Tuning a minibinder against a plant MADS-MIKC protein

The target is a putative MADS-MIKC family transcription factor from Mesangiospermae.

Target sequence: MGRGRVIVERIENKMSRQVTFSKRRSGLLKKAFELSVLCDAEIALIIFSNRGKLFQFTTCHDINKIIEKYRQCCFNMSQTGDSVEHQSSQKLYEELLKLRAKHESLEKTQRNFEGEDLGPLSMNELQSLEKQIDRTLSQARQHHMKKLIARIDELRQQVQNLEGVNKQLEAKLVWV

Starting binder: QSIAFLFIQTKDGGVILFIAEVDKETGKPKITFLVADPELEKKIALSPEVKEKVKDIIEFMKNQ

Here is the predicted structure of the unmutated complex.
């Protein structure tokens, strides 16, 4: 407990503005810190999960600076050599940039849908958002209405059953 | 599928990128690295200790 507490607090404090991980990722943060110590280096870790989620972590204050430094180093090296393995790995790096940009765009769209960060939107963007919300609301109301109708039908059946029982009981009392 | 990108920047300013994917056929991690500095390749990318730690991180991400 005490041996990991200082490391976790320092990571969280240093990375509090940059961390997109929940605290349930503490094991990953520990492994990343251990790697930073092993290499005597700053690290940046970017994970796209099979569930479509993005997780980012860095030991420095700005993950984009490490990524940009790598890009600059790769550009310098590519001017002196060009192999099939280098080109294939460069395509994977470019795919990272596309995935991050797409994730950032989707995250912004989600925040707009929740009513956040609407000020920068153009009139056309606001109108498109309104149409999306109207469609979603209409679908939610339709599903809600279906559930209510089903519940009403269940209650009607219960009343009908109870009325039947009452009639049988009343008939027995008349014969008495 | 899952994919991980790990950048390592030394104090010298050298940077390595490890790219890890899960091989769909074997279920095991496939690790590729790109090195901008040959000295850094020998020191870090070929180190068995670094490779093992990278594999640990990738195994952790499989459960997410």
């Amino acid at each position: 407990m005490g041996r990991g507490r200082v490391i976790v607090e320092r990571i969280e404090n240093k990375m509090s503005r940059q961390v997109t991980f929940s605290k349930r990722r503490s094991g990953l943060l520990k492994k990343a810190f251990e790697l930073s110590v092993l290499c005597d280096a700053e690290i940046a870790l970017i994970i796209f999960s099979n569930r479509g989620k993005l997780f980012q972590f860095t030991t420095c204050h700005d993950i984009n600076k490490i990524i940009e430094k790598y890009r600059q180093c790769c550009f310098n090296m590519s001017q002196t050599g060009d192999s099939v393995e280098h080109q294939s790995s460069q395509k994977l790096y470019e795919e990272l940039l596309k995935l991050r940009a797409k994730h950032e765009s989707l995250e912004k769209t989600q925040r707009n849908f929740e009513g956040e960060d609407l000020g920068p939107l153009s009139m056309n963007e606001l109108q498109s958002l309104e149409k999306q919300i109207d469609r979603t609301l209409s679908q939610a109301r339709q599903h809600h209405m279906k559930k209510l109708i089903a519940r009403i039908d269940e209650l009607r059946q219960q009343v009908q059953n109870l009325e039947g029982v009452n009639k049988q009981l009343e008939a027995k009392l008349v014969w008495v | 599928q899952s994919i991980a990108f790990l950048f390592i920047q030394t104090k010298d300013g050298g940077v390595i990128l490890f790219i890890a994917e899960v091989d769909k056929e074997t279920g095991k991690p496939k690790i590729t690295f790109l090195v901008a500095d040959p000295e850094l390749e020998k020191k870090i990318a070929l180190s068995p200790e670094v490779k093992e730690k990278v594999k640990d991180i990738i195994e952790f991400m499989k459960n997410q």

Every structure and binding effect here is computed rather than measured.

The first step changes the binder's Leu6 to Pro and Gln9 to Ser. Both sit in its first strand, where Leu6 rests against target Leu35, Ile43 and Leu45, and Gln9 pairs backbones with target Glu42. True or false: these mutations cost binding. True, the predicted loss is large, and no reliable complex emerges. Proline lacks a backbone NH and suits strands poorly, making it the likelier culprit.

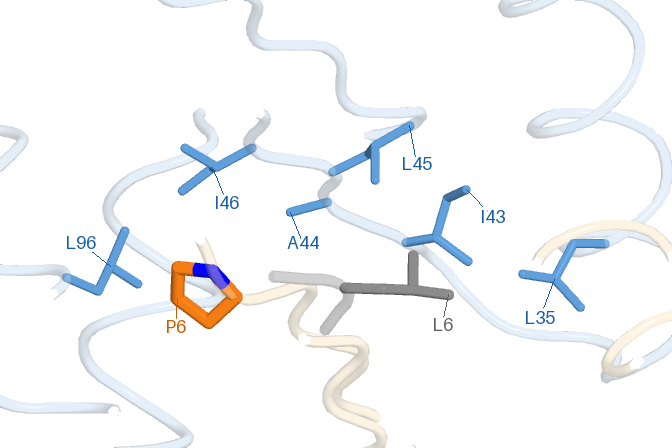
Leu6 to Pro, overlaid on the earlier pose near target Leu35, Ile43 and Leu45, with the old side chain gray, the new one orange and target residues blue. Throughout, dashed lines are the polar contacts of just the one model drawn; the description keeps to bonds found in a majority of the models.

Next come Phe7 to Tyr and Lys53 to Thr. Phe7 nestles among target residues including Ile66, Ile67, Tyr70 and Leu96, while Lys53, in the binder's second helix, forms a salt bridge with target Glu34. Is binding diminished in this variant? Yes, it is predicted to fall. Tyr7 leaves much of that pocket for target Lys69, perhaps because its hydroxyl resists burial, and uncharged Thr53 loses the bridge. Either could matter.

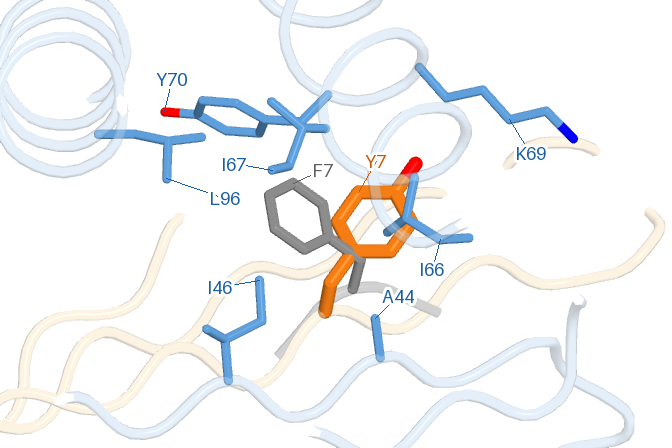
Phe7 to Tyr among target Ile66, Ile67, Lys69, Tyr70 and Leu96.

Farther along that helix, Phe60 lies against target Gly27 and Leu28, and Met61 against target Ile47. Would Phe60 to Tyr and Met61 to Arg strengthen the grip? No, the modelled grip weakens. Both keep their neighbors and Tyr60 adds target Lys31, but binder Ile57 slips off target Leu45. The added polarity may suit this oily patch poorly.

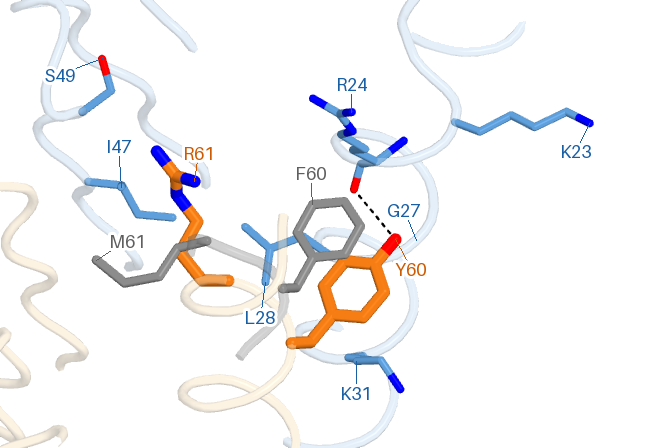
Phe60 to Tyr and Met61 to Arg near target Gly27, Leu28, Lys31 and Ile47.

The binder's Ala36 sits in a loop touching target Cys73, and Lys53 lies over target Leu35 while bridging to Glu34. What's the verdict on Ala36 to Ser with Lys53 to Arg? Favorable: predicted binding is stronger, and this becomes the working design. Both positions keep their partners, and binder Asp56 now meets target Lys31. Arginine's broad charged tip may hold the glutamate better, though neither mutation is tested alone.

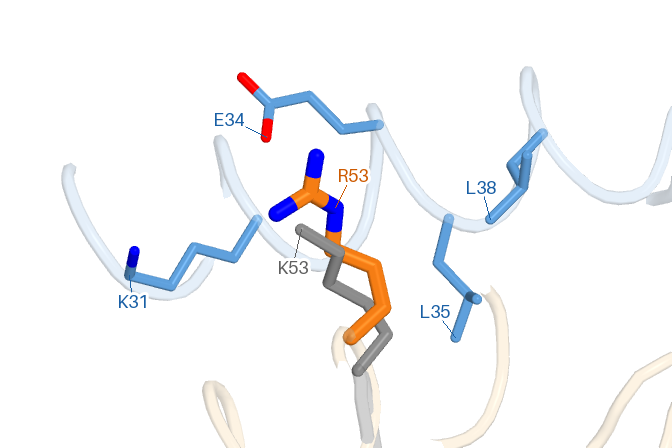
Lys53 to Arg beside target Lys31, Glu34, Leu35 and Leu38.

The following step makes Gln1 to Glu and Gln9 to Lys. Gln1 only grazes the target around Asn50, while Gln9 pairs with target Glu42 and leans on Lys69. True or false: some binding is lost. True, by prediction. Glu1 stays peripheral, and Lys9 actually adds a salt bridge to target Glu42. Its nearness to the positive Lys69 might offset that, but the contacts give no clear explanation.

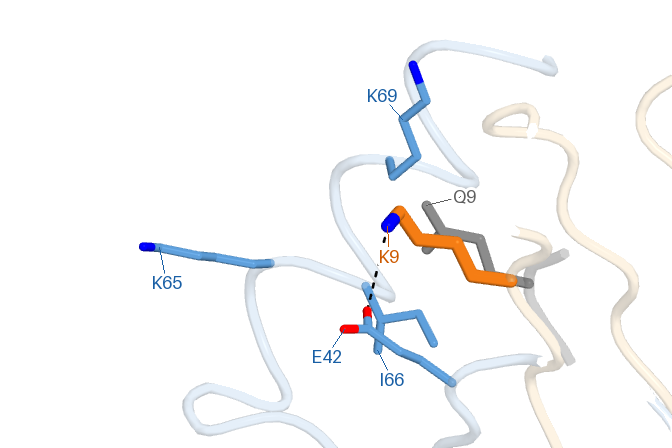
Gln9 to Lys near target Glu42, Lys65, Ile66 and Lys69.

In the second helix, Ile57 fits against target Leu28 and Leu45, and Asn63 brushes target Arg24. Is binding diminished with Ile57 to Arg and Asn63 to Ile? Yes, the computed drop is steep. Arg57 abandons both leucines and lands beside the like-charged target Lys31, while Ile63 finds no lasting partner. Trading hydrophobic contact for repulsion probably does most of the harm.

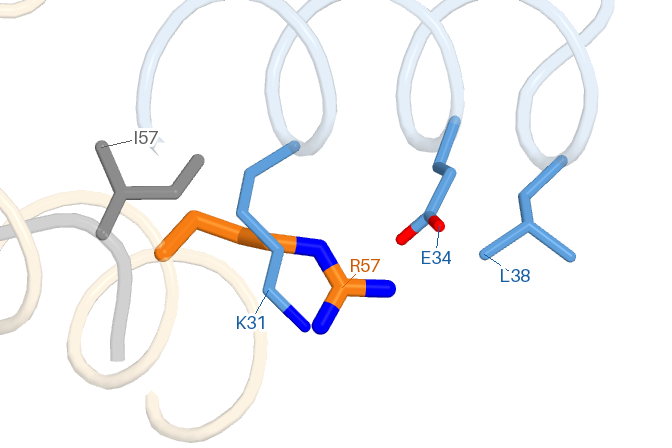
Ile57 to Arg, with the old binder overlaid on the new pose, near target Lys31, Glu34 and Leu38.

Back in the first strand, Phe7 fills its pocket and Thr10 just reaches target Ala41. Would Phe7 to Tyr with Thr10 to Arg tighten the hold? No, predicted binding is far weaker, with no dependable pose. Tyr7 still docked in an earlier variant, so the bulky Arg10 may compound the trouble.

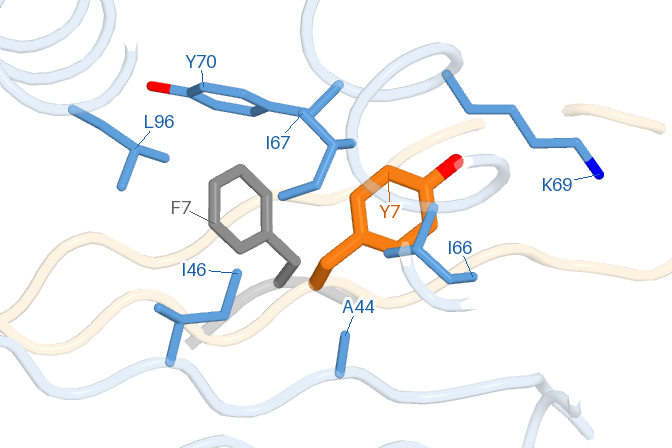
Phe7 to Tyr beside target Ala44, Ile66, Tyr70 and Leu96.

In the working design, Phe60 contacts target Arg24 and Leu28, and the terminal Gln64 skims several target residues, including Arg24 and Arg51. What's the verdict on Phe60 to Leu and Gln64 to Asn? Indifferent: no real change is predicted, so neither is kept. Leu60 covers target Gly27, Leu28 and Lys31, and Asn64 hardly engages. Position 60 appears to manage without an aromatic ring.

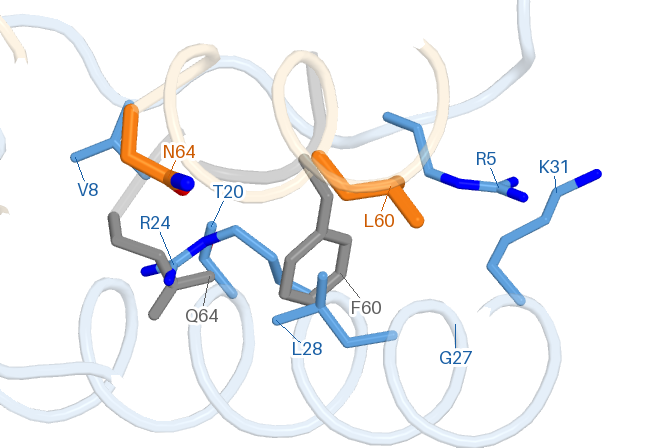
Phe60 to Leu and Gln64 to Asn near target Arg24, Gly27, Leu28 and Lys31.

Now Phe5 goes to Arg and Phe60 to Val. Besides pairing backbones with target Ile46, Phe5 nests against target Phe48, Leu92 and Leu96, while Phe60 covers target Leu28. True or false: the swap costs binding. True, and heavily in the prediction, which yields no trustworthy complex. Burying a charge in Phe5's greasy site is the likely problem, though valine may also be too short at 60.

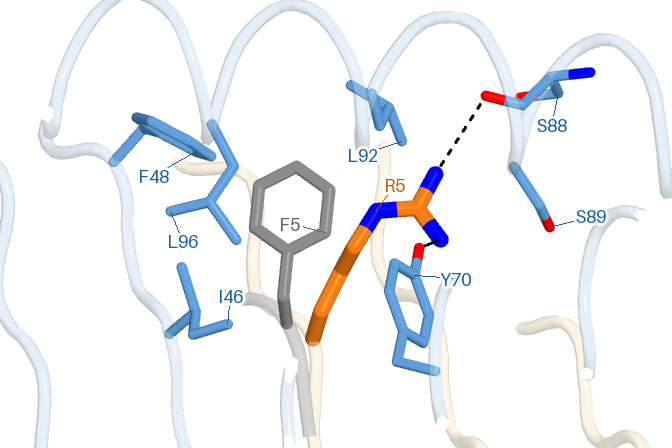
Phe5 to Arg among target Ile46, Phe48, Leu92 and Leu96.

Leu6 still sits against target Leu35, Ile43 and Leu45, and Gln9 beside target Glu42 and Lys69. Is binding diminished by Leu6 to Ala with Gln9 to Trp? Yes, sharply, with no convincing pose predicted. Alanine would leave a hollow in the hydrophobic cluster, and tryptophan could crowd the strand's end. Their shares cannot be separated.

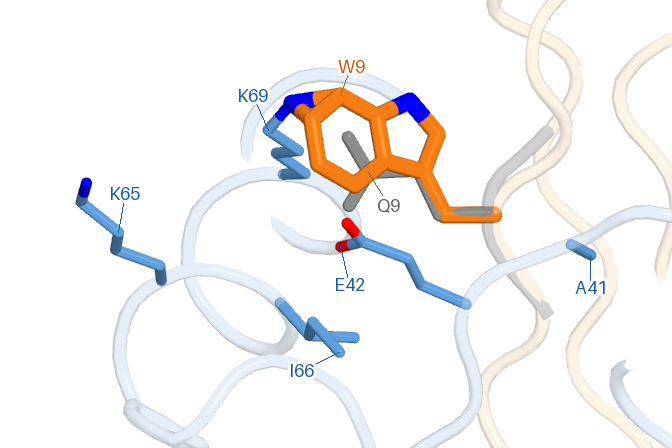
Gln9 to Trp near target Glu42, Ile66 and Lys69.

Val15, in the binder's second strand, touches target Lys69, Tyr70 and Cys73, and Ile57 touches target Leu28 and Leu45. Would Val15 to Ser and Ile57 to Val strengthen the grip? No, predicted binding stays roughly level, and the working design stands. Ser15 retains only target Cys73 and Val57 only Leu45. Modest trimming seems tolerable here, perhaps because position 57 stays hydrophobic.

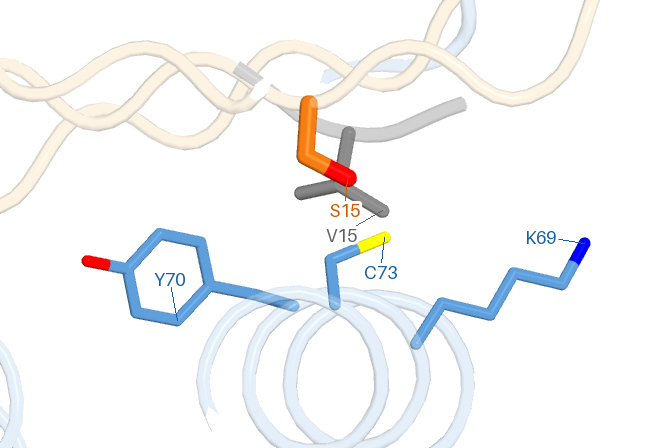
Val15 to Ser beside target Lys69, Tyr70 and Cys73.

Ile57 shares its helix with Glu49, which rests on target Leu38. What's the verdict on Glu49 to Asp with Ile57 to Gln? Strongly unfavorable in the prediction, and the binder finds no reliable placement. A polar group against the target's leucines is the probable cause, consistent with how arginine and valine fared at 57, although the shorter Asp49 may contribute.

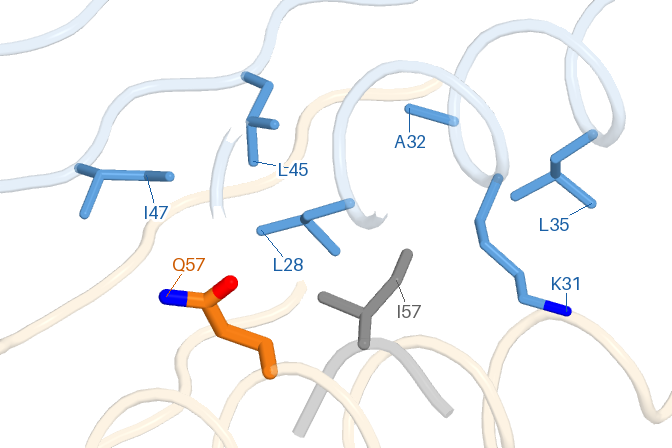
Ile57 to Gln near target Leu28, Lys31, Leu35 and Leu45.

Another step pairs Phe7 to Tyr, in the pocket by target Ile67 and Leu96, with Gly13 to Asp, where the binder grazes target Lys69 and Cys73. True or false: binding suffers. True, the modelled loss is large. Tyr7 gives up target Ile67 and Leu96, and its neighbor Leu6 loses target Leu35 and Ile43, suggesting that the strand shifts. Asp13 forms no salt bridge with target Lys69 to compensate.

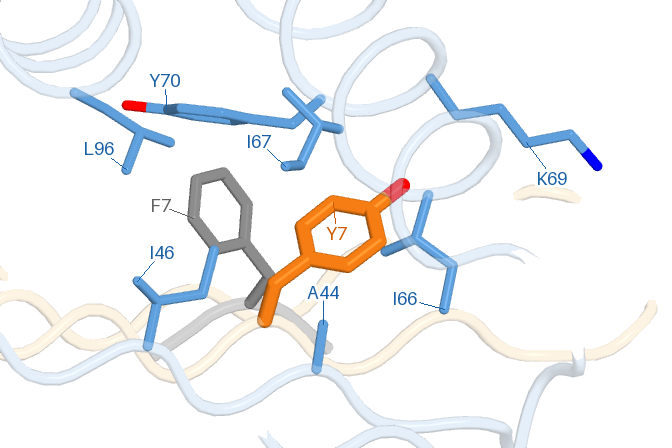
Phe7 to Tyr with target Ile67, Lys69, Tyr70 and Leu96.

Ser36 touches target Cys73, and Glu49 touches target Leu38. Is binding diminished with Ser36 to Ala and Glu49 to Lys? Yes, it is expected to weaken. Both replacements keep those contacts, although binder Asp56 loses target Lys31 and Ile57 loses target Leu45. The charge reversal may nudge the helix, or the serine may have been helping; the contacts do not decide.

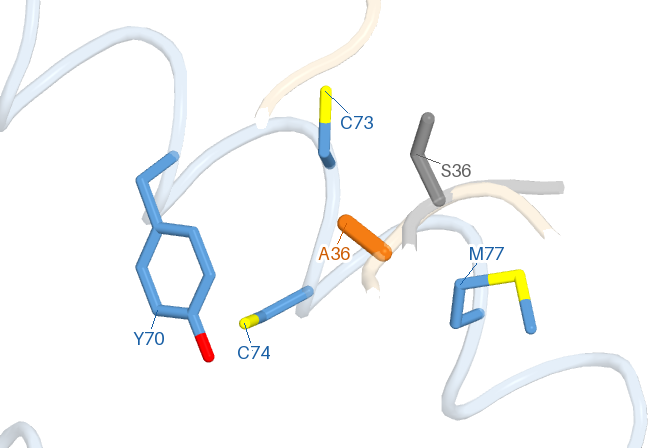
Ser36 to Ala near target Tyr70, Cys73 and Met77.

Ile19, in the second strand, meets target Leu92, and Ile44, in the first helix, meets target Cys39. Would Ile19 to Leu and Ile44 to Phe improve the hold? No, the computed hold loosens. Each keeps its partner, but binder Arg53 loses its bridge to target Glu34 and Asp56 parts from target Lys31. The bigger ring may displace the second helix.

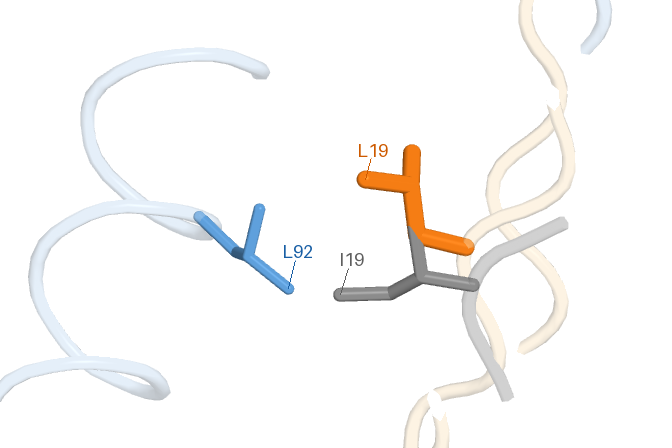
Ile19 to Leu beside target Leu92.

What's the verdict on combining Phe7 to Tyr, at the pocket lined by target Ile67 and Leu96, with Phe60 to Leu, over target Leu28? Unfavorable: predicted binding is weaker. Leu60 keeps its leucine contact, whereas Tyr7 again exchanges the pocket's Ile67 and Leu96 for Lys69. Since Leu60 was tolerated earlier, the tyrosine's hydroxyl is the likelier cause.

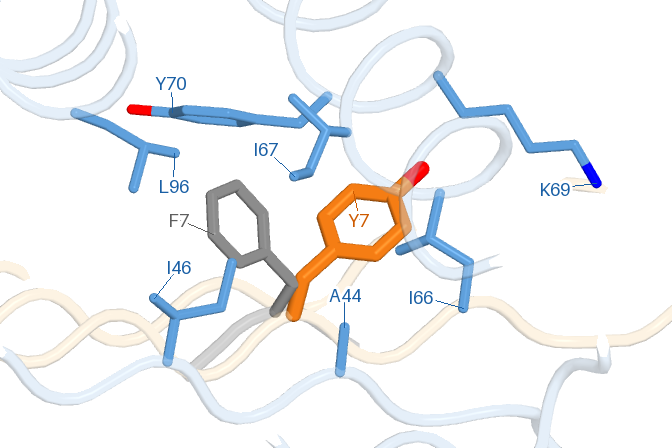
Phe7 to Tyr near target Ile66, Ile67, Lys69 and Leu96.

Next are Gln1 to Asn, at the tip that skims target Asn50, and Leu34 to Lys, in the third strand against target Tyr70 and Ser89. True or false: these mutations cost binding. False, binding is predicted to improve, and both enter the working design. Asn1 remains marginal, but Lys34 forms a salt bridge with target Glu85, hydrogen-bonds to Ser88 and lies along Leu92. Its greasy stem and charged tip plausibly suit this mixed surface, though it is not tested alone.

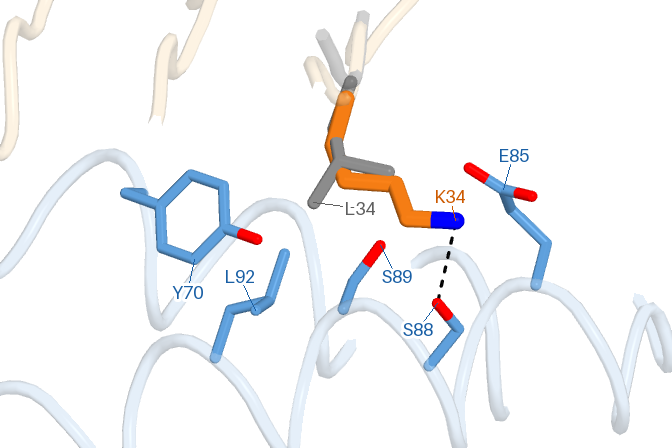
Leu34 to Lys among target Tyr70, Glu85, Ser88, Ser89 and Leu92.

Ile3, early in the first strand, sits against target Phe48 and Leu99, while Val54 has no consistent target partner. Is binding diminished by Ile3 to Lys with Val54 to Leu? Yes, the prediction is weaker. Lys3 keeps its backbone pairing but trades that side-chain packing for a salt bridge to target Glu95. Leu54 scarcely reaches target Leu35, so its bulk may strain the binder for little return.

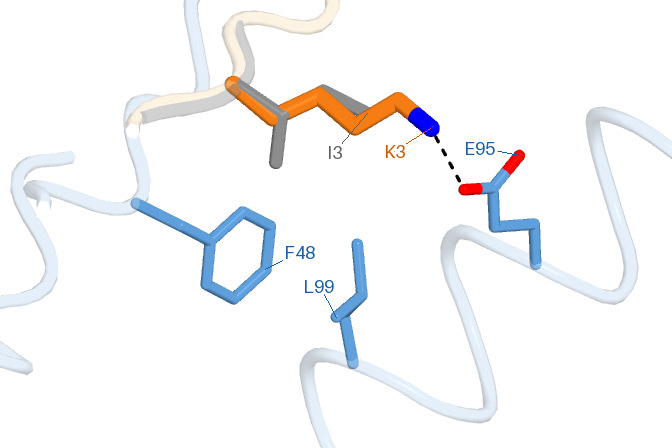
Ile3 to Lys near target Phe48, Glu95 and Leu99.

Would Ile3 to Lys, at that same Phe48 site, strengthen the grip alongside Gln64 to Asp, where the binder's tail makes a backbone hydrogen bond to target Arg51? No, modelled binding is about unchanged, and neither is adopted. Lys3 again bridges to target Glu95, and Asp64 hydrogen-bonds to target Ser49. Either Leu54 caused the previous loss or Asp64 offsets a cost of the lysine.

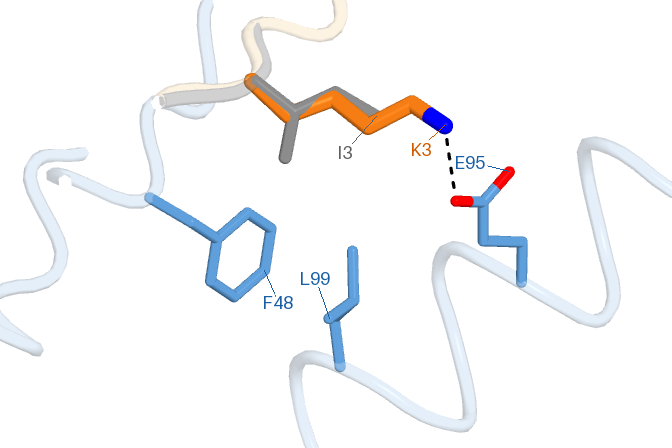
Ile3 to Lys beside target Phe48, Glu95 and Leu99.

The best design carries Gln1 to Asn, Leu34 to Lys, Ala36 to Ser and Lys53 to Arg. It has a confidently modelled interface and is predicted to bind far better than the starting binder.

Final binder: NSIAFLFIQTKDGGVILFIAEVDKETGKPKITFKVSDPELEKKIALSPEVKERVKDIIEFMKNQ

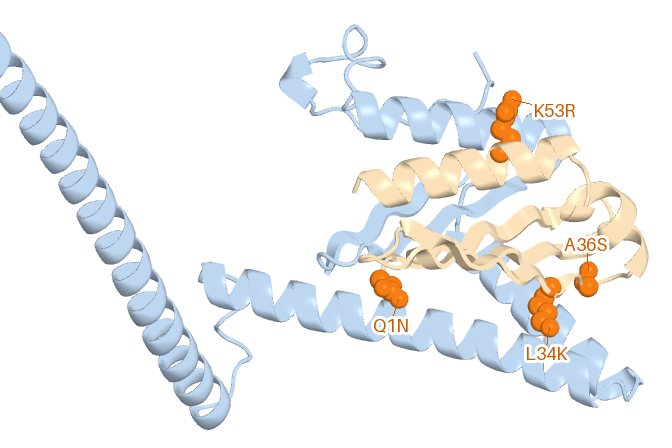
The final complex, with the target pale blue, the binder pale orange and the changed side chains as orange spheres.

For this target, the predictions favor a binder strand whose positions 3, 5, 7 and 9 pair backbones with target Phe48, Ile46, Ala44 and Glu42. Phe5, Leu6 and Phe7 supply its hydrophobic anchors. The second helix does best with a branched hydrophobic residue at 57 against target Leu45, phenylalanine or leucine at 60 over target Leu28, and methionine at 61 against target Ile47. Around the rim, the favored design uses long positive side chains, with Lys34 reaching target Glu85 and Arg53 reaching target Glu34.

The predictions argue against proline or alanine at 6, a hydroxyl on the ring at 7, charge at 5 and polar residues at 57, though each was tried alongside another mutation. They also suggest that a new salt bridge is no guarantee of gain, and is most promising when the hydrophobic core stays intact.